Side-chain preferences of an antibody Fv modelled against ribosomal protein eS24

Target sequence: MSVRSNEEERGKRFVIGENVEGYVVRERYNKLVGRRELEVVIDHMFKGTPKRSEMREALAKLYGVSTDLVIVKRILSEYGWGKSRARVHIYDNIERLKAFEPKHILRRHGLEGG

Starting Fv: VH: DVQLQESGPSLVKPSQTLSLTCSVTGDIISIAAFSWIRKFPGNRLEYMGYVYDERNKIYNPSLKSRISITRDTSKNQYYLDLNSVTTEDTATYYCANGYLDYWGQGTLVTVSA VL: DIVLTQSPATLSVTPGNSVSLSCRASQSIYSSVHWYQQKSHESPRLLIKYALKLESGIPSRFRGRGRGTRFRLSINSVETEDFGMYFCQQNYNLHRTFGGGTKLEIK

Here is the predicted structure of the unmutated complex.
């Protein structure tokens, strides 16, 4: 059974947490940096904005990468309707991630220090 | 839930190409990348590579000259081709999603003359 | 390649006792380690994500620890269904590698 036809029309669909739907509506690979840059729309009708950690795990599962490589830059709730928009970076490796992400992002994702 | 099933020959002769198919069924909404892994006699696991799309493939460097991983999304099938096999390629071959939390049952492939 | 070294290669234990398995990485990989169990005639099963996080459905007697280069998997009060192979696997970069495994067997 295939449920993939809607992905081709609206962007790649995925599930965040238990019942929140997300869509990768824009995706670019930045070869100079070594990262994938995403715009994600999140439909969380009657639920709160998903946690950054839930977003990271869902996208890590979608792309088959370590969650440590997934950086959620920001999540902006859209006016009044259970929808949010997020910018996300997925790096080829931790060294590239640490080279291009500012320290406050690294701290927010538990990546500074180690 | 997601189910993955490997299929293909159980016996391949040296110098030939080993070709396996992974068929994927179930709730695959949140899965876009698939991997191949093999387990040698003696219980050593080796990550062979993965495919996300035609431009996003990662191969184990030790296999890079011999391996091809491809997909047919209309059939929900993923393929492994390993060229120029030797007896050292005898192993149980697994397909898995790219995150490695869903694995097939594995298929034993023996390479012998 | 990031090399993961598991020790011991074999660990014999009487059910009811507790054990700890070691995985050492050739470089810092932060928390980017997963632990898998593989019983005879079964596929690998994910136990622990990101060094510490127990996968859904896995008994709480399993516990992961570590960060950097040293990681451990503990099993408190081993049960008979726990015997089999245990592998660590790094997710630090896209080219994943596995440790050589630890065989947990009945003493």
């Amino acid at each position: 059974m295939s449920v993939r036809s809607n992905e081709e029309e609206r962007g790649k669909r995925f599930v965040i947490g238990e019942n929140v739907e997300g869509y990768v509506v824009r995706e670019r690979y930045n070869k100079l940096v070594g990262r994938r840059e995403l715009e994600v729309v999140i439909d969380h009708m009657f639920k709160g904005t998903p946690k950054r950690s839930e977003m990271r795990e869902a996208l890590a599962k979608l792309y088959g990468v370590s969650t440590d490589l997934v950086i959620v830059k920001r999540i902006l709730s859209e006016y009044g309707w259970g929808k949010s928009r997020a910018r996300v970076h997925i790096y080829d490796n931790i060294e590239r991630l640490k080279a291009f992400e500012p320290k406050h992002i690294l701290r927010r994702h538990g990546l500074e220090g180690g | 839930d997601v189910q993955l099933q490997e299929s293909g020959p159980s016996l391949v002769k040296p110098s030939q190409t080993l070709s396996l198919t992974c068929s994927v069924t179930g709730d695959i909404i949140s899965i876009a990348a698939f991997s191949w892994i093999r387990k040698f006699p003696g219980n050593r696991l080796e990550y062979m590579g993965y495919v996300y799309d035609e431009r996003n493939k990662i191969y184990n460097p030790s296999l890079k000259s011999r391996i091809s991983i491809t997909r047919d999304t209309s059939k929900n099938q993923y393929y492994l081709d390993l060229n120029s096999v030797t007896t050292e390629d005898t192993a149980t071959y697994y397909c898995a999603n790219g995150y490695l939390d869903y694995w097939g049952q594995g298929t034993l492939v023996t390479v012998s003359a | 390649d990031i090399v993961l070294t598991q020790s011991p290669a074999t660990l014999s234990v009487t059910p009811g006792n507790s054990v700890s398995l070691s995985c050492r990485a050739s470089q810092s990989i932060y928390s980017s380690v997963h632990w898998y169990q593989q019983k005879s005639h079964e596929s690998p099963r994910l136990l622990i994500k990101y060094a510490l996080k127990l996968e859904s459905g896995i008994p709480s007697r399993f516990r992961g620890r570590g960060r950097g280069t040293r990681f451990r998997l503990s099993i408190n009060s081993v049960e008979t269904e726990d015997f089999g192979m245990y592998f660590c696997q790094q997710n630090y970069n896209l080219h994943r590698t596995f440790g050589g495994g630890t065989k947990l067997e009945i003493k």

The target is the small ribosomal subunit protein eS24 from Thermoprotei. The site centres on target residues 57 to 69, where a loop from Gly64 to Ser66 joins helical segments. Around it lie the strand residues Lys12, Arg13, Glu27 and Arg36 and the helical residues Ile94 and Lys98.

Binder residues are marked HC (heavy chain) or LC (light chain), and unmarked residues belong to the target. Numbering is sequential along each chain and follows no antibody convention. Every structure and binding effect described here is computed, not measured. Each candidate is made from the best design so far, called the reference, and compared with it.

1. The predicted effect of HC A32I/LC Y50S is favorable for binding. In CDR-H1, HC Ala32 touches Leu62 and forms a backbone hydrogen bond with it. Isoleucine lacks that bond but packs against Lys12, Leu62 and Tyr63, suggesting room for a larger nonpolar group. In CDR-L2, serine gives up the packing and hydrogen bonds of LC Tyr50 with Thr67. Elsewhere, LC Ser31 gains hydrogen bonds to Asp68 and HC Tyr99 reaches Gly64, while contacts with Val15, Val65 and Glu95 lapse. Both edits enter the reference.

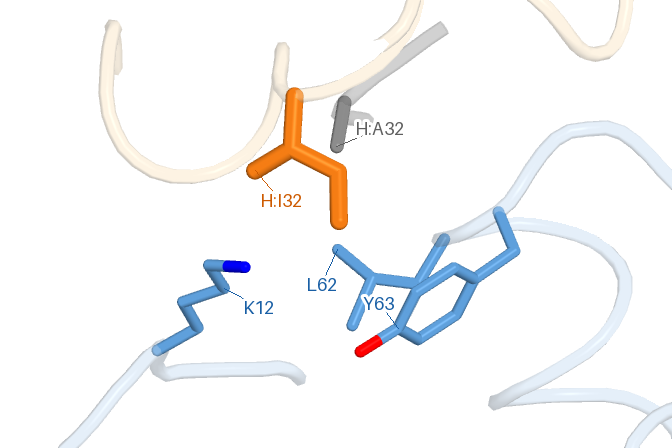
HC A32I beside target Lys12, Leu62 and Tyr63, with the old side chain gray, the new one orange and target residues blue. These views use one predicted model apiece and draw its polar contacts as dashes; only those that persist from model to model count as bonds in the text.

2. If HC Y99D/LC S31R is introduced, binding is predicted to weaken sharply. No reliable complex emerges, so only the original contacts can be interpreted. HC Tyr99 in CDR-H3 lies against Ala60, Lys61 and Gly64, a surface that a short, charged aspartate would probably cover poorly. Arginine at LC 31 complements Asp68 in charge but may be too long to reproduce the close hydrogen bonding of serine. The reference stands.

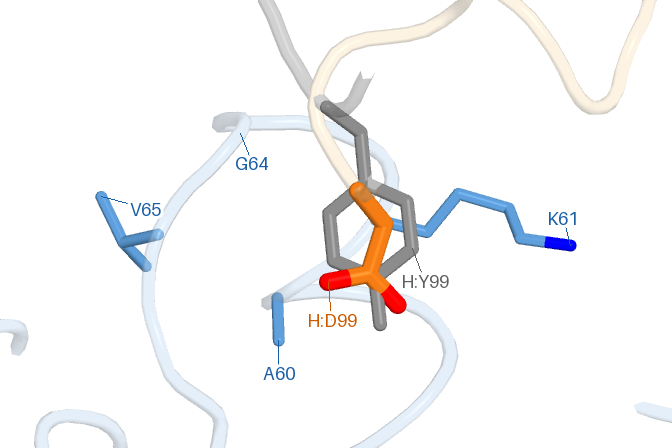
HC Y99D with target Ala60, Lys61, Gly64 and Val65.

3. LC Y30G/N91S renders the binder far less potent in the prediction, and its placement becomes uncertain. In the reference, LC Tyr30 of CDR-L1 rests on Ile94 and Gly114 and hydrogen-bonds to Lys98, while LC Asn91 of CDR-L3 contacts Ser66. Glycine removes the first side chain and serine shortens the second, so either edit could leave a gap. Neither is kept.

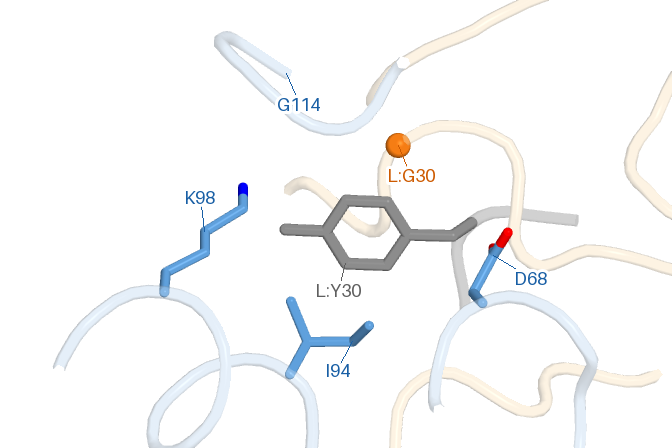
LC Y30G with target Asp68, Ile94, Lys98 and Gly114.

4. With HC A33L/Y50S, the modelled hold on the target loosens greatly, leaving no well-defined arrangement. HC Ala33 only grazes Leu62 and Tyr63, but slight contact need not mean space for leucine. HC Tyr50 in CDR-H2 hydrogen-bonds to the backbone of Tyr63, probably beyond the reach of serine. The pair is discarded.

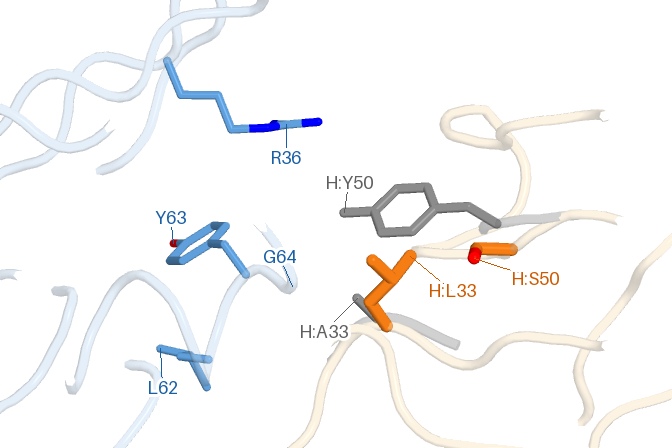
HC A33L/Y50S with target Arg36, Leu62, Tyr63 and Gly64.

5. The calculations indicate that HC N56M/LC L94R favors complex formation. In CDR-H2, methionine exchanges the asparagine's hydrogen bond to Arg36 for packing against Arg36 and Tyr63, a role suited to a flexible nonpolar chain. In CDR-L3, LC Leu94 merely brushes Gly64 and Val65, whereas the longer, positive arginine forms a salt bridge with Asp92. LC Tyr30 also reaches Leu111, and LC Ser32 adds a backbone hydrogen bond to Asp68. Either edit may contribute, and both are carried forward.

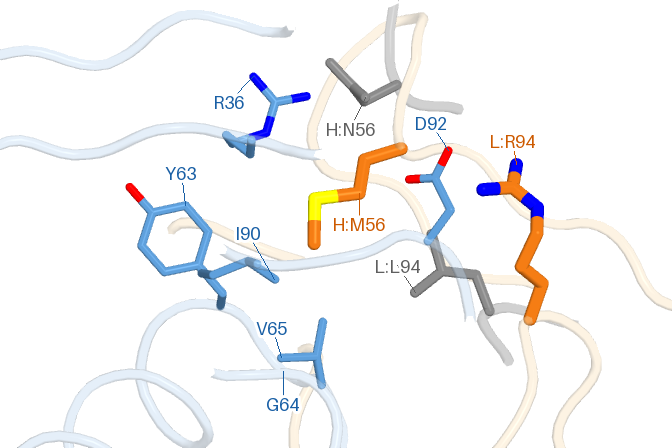
HC N56M/LC L94R with target Arg36, Tyr63, Gly64, Val65, Ile90 and Asp92.

6. Under HC K57T/LC Y92F, predicted target engagement improves. HC 57 in CDR-H2 makes no persistent target contact as lysine or threonine. LC Phe92 packs on Ile94 as tyrosine does, so the hydroxyl appears dispensable beside this nonpolar residue. The new interactions lie elsewhere: HC Asp27 pairs with Arg13, and LC Asn91 hydrogen-bonds to the backbone of Val65. Contacts at the edited positions do not explain the gain. This candidate becomes the reference.

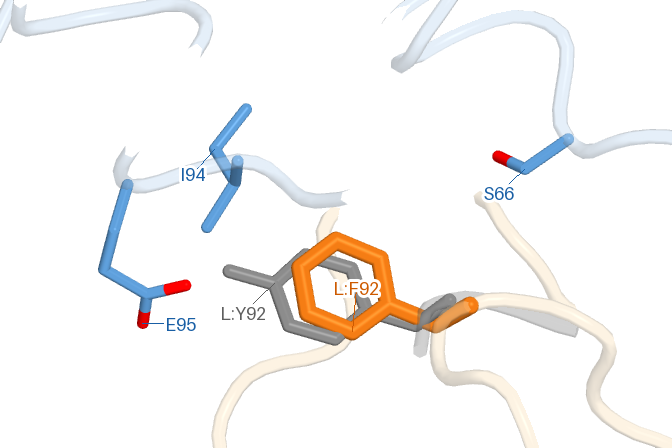
LC Y92F with target Ser66, Ile94 and Glu95.

7. The computed effect of HC Y50L/LC S50F is strongly unfavorable, and no dependable binding mode is found. Leucine cannot supply the hydrogen bond from HC Tyr50 to the Tyr63 backbone and may disturb its packing on Gly64. LC Ser50 by now hydrogen-bonds to Thr67, which phenylalanine cannot do. Bulk alone is a doubtful explanation, since the starting design accommodates tyrosine there. The reference is retained.

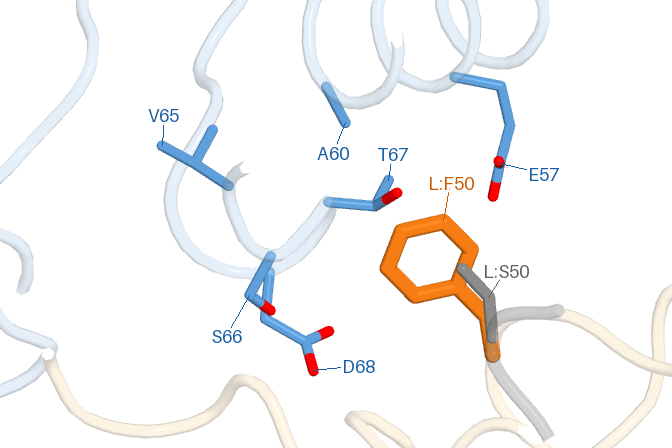
LC S50F, laid onto the earlier design's pose, with target Glu57, Ala60, Val65, Ser66, Thr67 and Asp68.

8. Introducing HC G98I/LC I29L is expected to weaken binding severely, and the complex cannot be modelled with confidence. HC Gly98 in CDR-H3 and LC Ile29 in CDR-L1 make only glancing contact with Gly64 and Asp68, respectively, so lost contacts explain little. Glycine may permit a close approach or a backbone shape that isoleucine prevents, although altered CDR-L1 packing is also possible. Both edits are dropped.

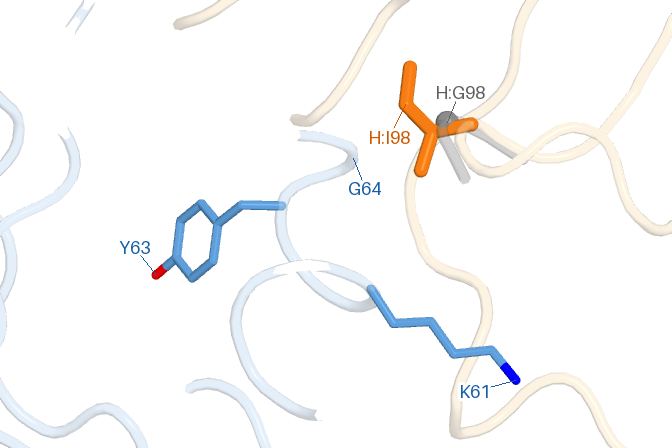
HC G98I with target Lys61, Tyr63 and Gly64.

9. HC Y102R/LC K53R leaves the binder's predicted potency about the same. HC Tyr102 at the end of CDR-H3 scarcely meets Lys61, and arginine finds no lasting partner. In CDR-L2, LC Arg53 rests against Glu57 as lysine does, keeping a positive charge near the acid. The salt bridge between HC Asp27 and Arg13 disappears without evident net cost. The reference is unchanged.

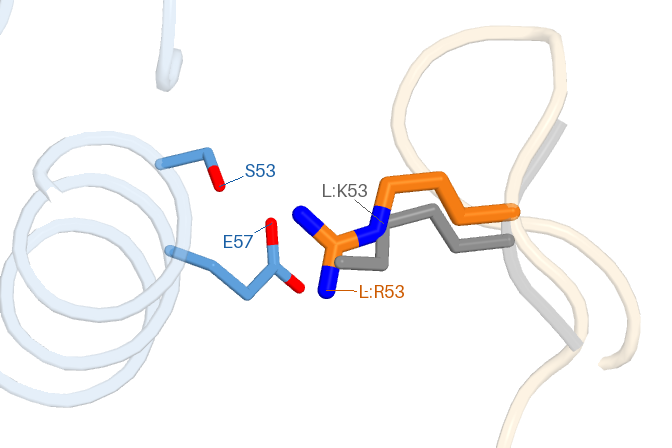
LC K53R with target Ser53 and Glu57.

10. With HC G98N/LC Y30N, the predicted hold loosens drastically, and no credible complex results. In the reference, LC Tyr30 spans Asp68, Ile94 and Leu111 while hydrogen-bonding to Lys98. Asparagine is polar but has neither that reach nor that surface. At HC 98, it adds a side chain where glycine approaches Gly64, possibly crowding the loop. The candidate is set aside.

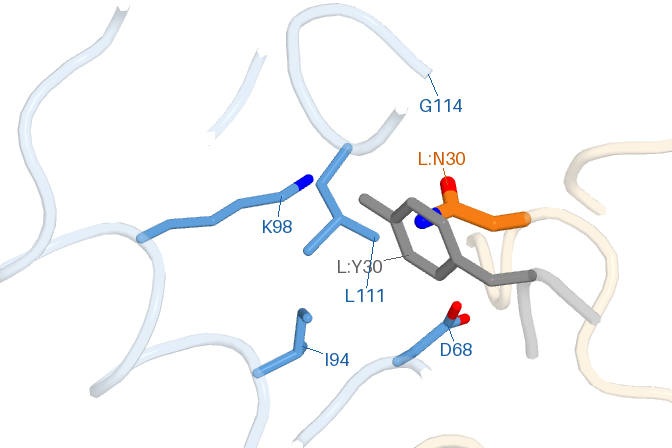
LC Y30N with target Asp68, Ile94, Lys98, Leu111 and Gly114.

11. The calculations indicate that LC K49I/N91R strongly disfavors complex formation. The framework residue LC Lys49 now has only marginal contact with Glu57, and isoleucine just grazes Glu57 and Lys61. LC Arg91 loses the asparagine's hydrogen bond to the Val65 backbone and most of its contact with Ser66, suggesting a poor fit against the loop. LC Tyr30 and LC Ser32 also lose interactions with Asp68. Neither edit is adopted.

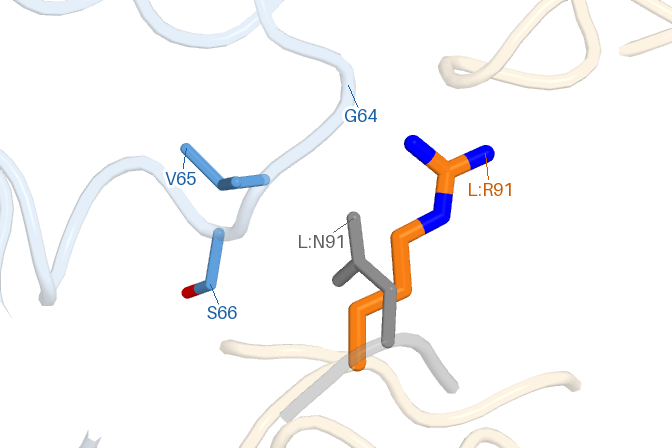
LC N91R with target Gly64, Val65 and Ser66.

12. Under LC S31D/F92P, modelled target engagement is greatly reduced. Aspartate replaces the hydrogen bonds of LC Ser31 to Asp68 with a negative charge close to that acid, which should be repulsive. Proline loses the packing of LC Phe92 on Ile94. The backbone bond from LC Ser32 to Asp68 and the bond from LC Ser50 to Thr67 also vanish, so the disruption extends beyond the edits. The reference stands.

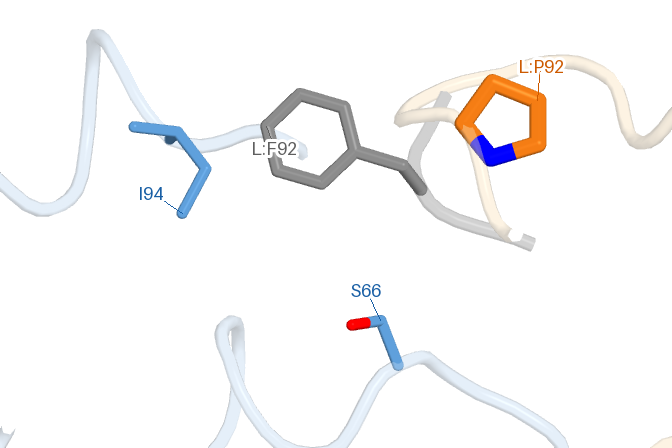
LC F92P with target Ser66 and Ile94.

13. The predicted effect of HC Y99R/LC Y30F is highly unfavorable, with no trustworthy placement of the binder. Arginine at HC 99 replaces the ring covering Ala60, Lys61 and Gly64 and could bring like charge toward Lys61. Phenylalanine keeps the ring at LC 30 but lacks the hydroxyl for bonding to Lys98. The pairing leaves the importance of that hydroxyl unresolved, and both edits are rejected.

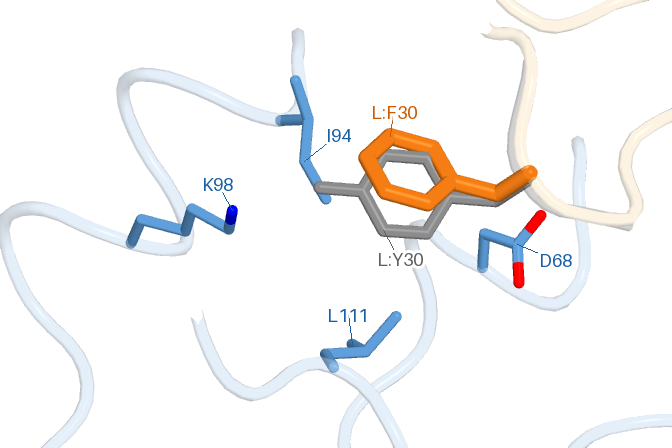
LC Y30F, laid onto the earlier design's pose, with target Asp68, Ile94, Lys98 and Leu111.

14. If HC G98V/D101E is introduced, computed binding weakens markedly. The binder shifts: HC Val98 brushes Gly80 instead of Gly64, and HC Glu101 lies on Phe46, abandoning the aspartate's salt bridge with Lys61. HC Tyr50 loses its contacts with Tyr63 and Gly64. Limited room at HC 98 would fit all the replacements tried there, though the longer acid may also matter. The pair is not kept.

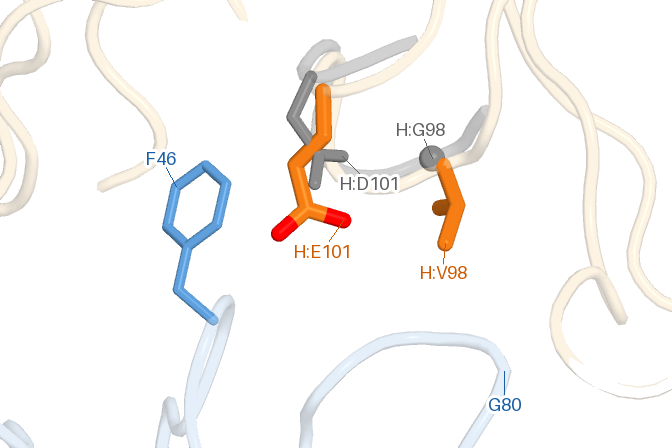
HC D101E/G98V with target Phe46 and Gly80, the old binder laid onto the new pose.

15. HC Y52L/LC S32N renders the binder less potent in the model. HC Tyr52 in CDR-H2 hydrogen-bonds to Lys12 and Glu27 and packs against both, as well as Arg36 and Tyr63. Leucine keeps only the packing on Arg36 and Tyr63, plausibly because it is shorter and has no hydroxyl. LC Asn32 preserves the serine's side-chain bonds to Ser66 and Asp68 but not its backbone bond, and LC Tyr30 loses packing on Asp68 and Ile94. The reference is retained.

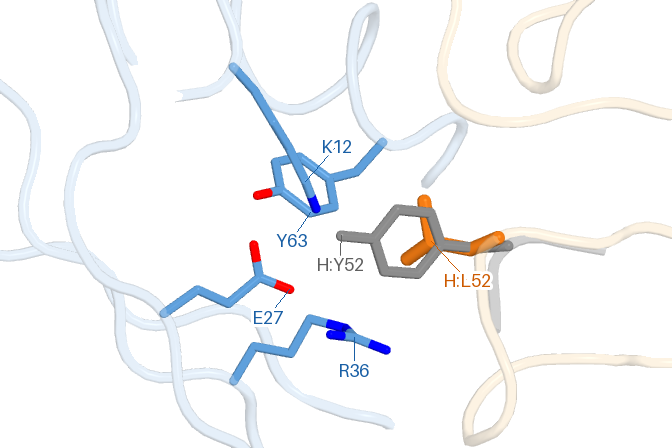
HC Y52L with target Lys12, Glu27, Arg36 and Tyr63.

16. With HC Y52V/LC N91S, the predicted hold loosens greatly, and the complex is poorly defined. Valine, smaller still than leucine, cannot replace the hydrogen bonds of HC Tyr52 to Lys12 and Glu27. Serine may fall short of the Val65 backbone that LC Asn91 reaches. Neither edit is carried forward.

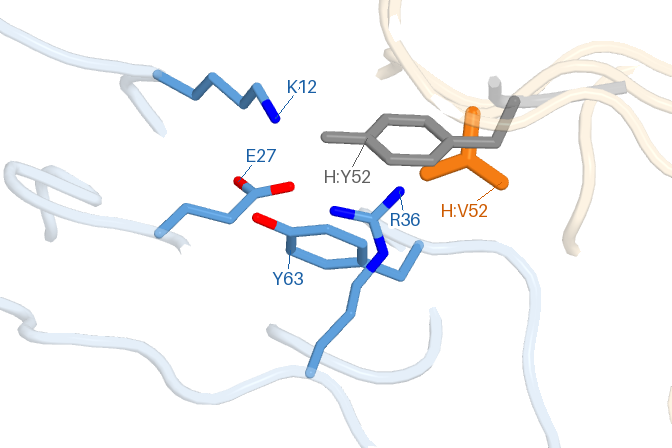
HC Y52V with target Lys12, Glu27, Arg36 and Tyr63.

The best design overall is candidate 6, which carries HC A32I/N56M/K57T and LC Y50S/Y92F/L94R. It has a confidently modelled interface and is predicted to bind far better than the starting Fv.

Final Fv: VH: DVQLQESGPSLVKPSQTLSLTCSVTGDIISIIAFSWIRKFPGNRLEYMGYVYDERMTIYNPSLKSRISITRDTSKNQYYLDLNSVTTEDTATYYCANGYLDYWGQGTLVTVSA VL: DIVLTQSPATLSVTPGNSVSLSCRASQSIYSSVHWYQQKSHESPRLLIKSALKLESGIPSRFRGRGRGTRFRLSINSVETEDFGMYFCQQNFNRHRTFGGGTKLEIK

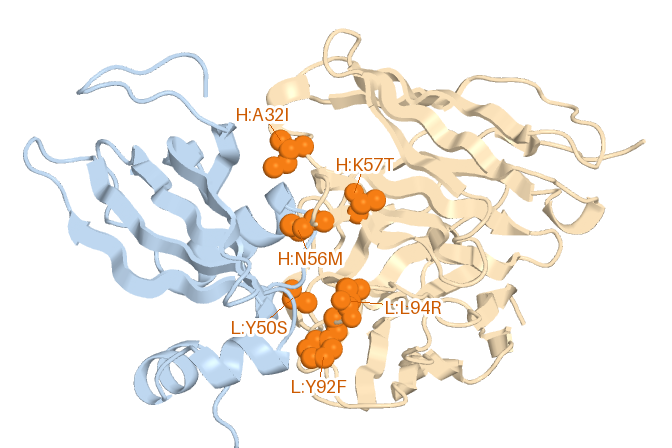
The whole final complex, with the target pale blue, the binder pale orange and side chains that differ from the start as orange spheres.

Because the edits come in pairs, preferences at single positions remain inferences. On the heavy chain, the predictions favor tyrosine at HC 50 for the Tyr63 backbone, at HC 52 for Lys12 and Glu27, and at HC 99 for the surface around Lys61. They also favor nonpolar packing from HC Ile32 against Leu62 and Tyr63 and from HC Met56 against Arg36, with HC Asp101 pairing with Lys61 and glycine kept at HC 98.

On the light chain, they favor LC Tyr30 between Ile94, Leu111 and Lys98, and an aromatic ring at LC 92 against Ile94. Small, neutral hydrogen-bonding residues suit the stretch from Val65 to Asp68: serine at LC 31, 32 and 50, and asparagine at LC 91. Arginine at LC 94 accompanies a predicted gain, although its salt bridge with Asp92 is not a steady feature of the final model. The predictions argue against negative charge beside Asp68, added bulk at HC 98, and replacing the tyrosines at HC 50, 52 and 99 or LC 30.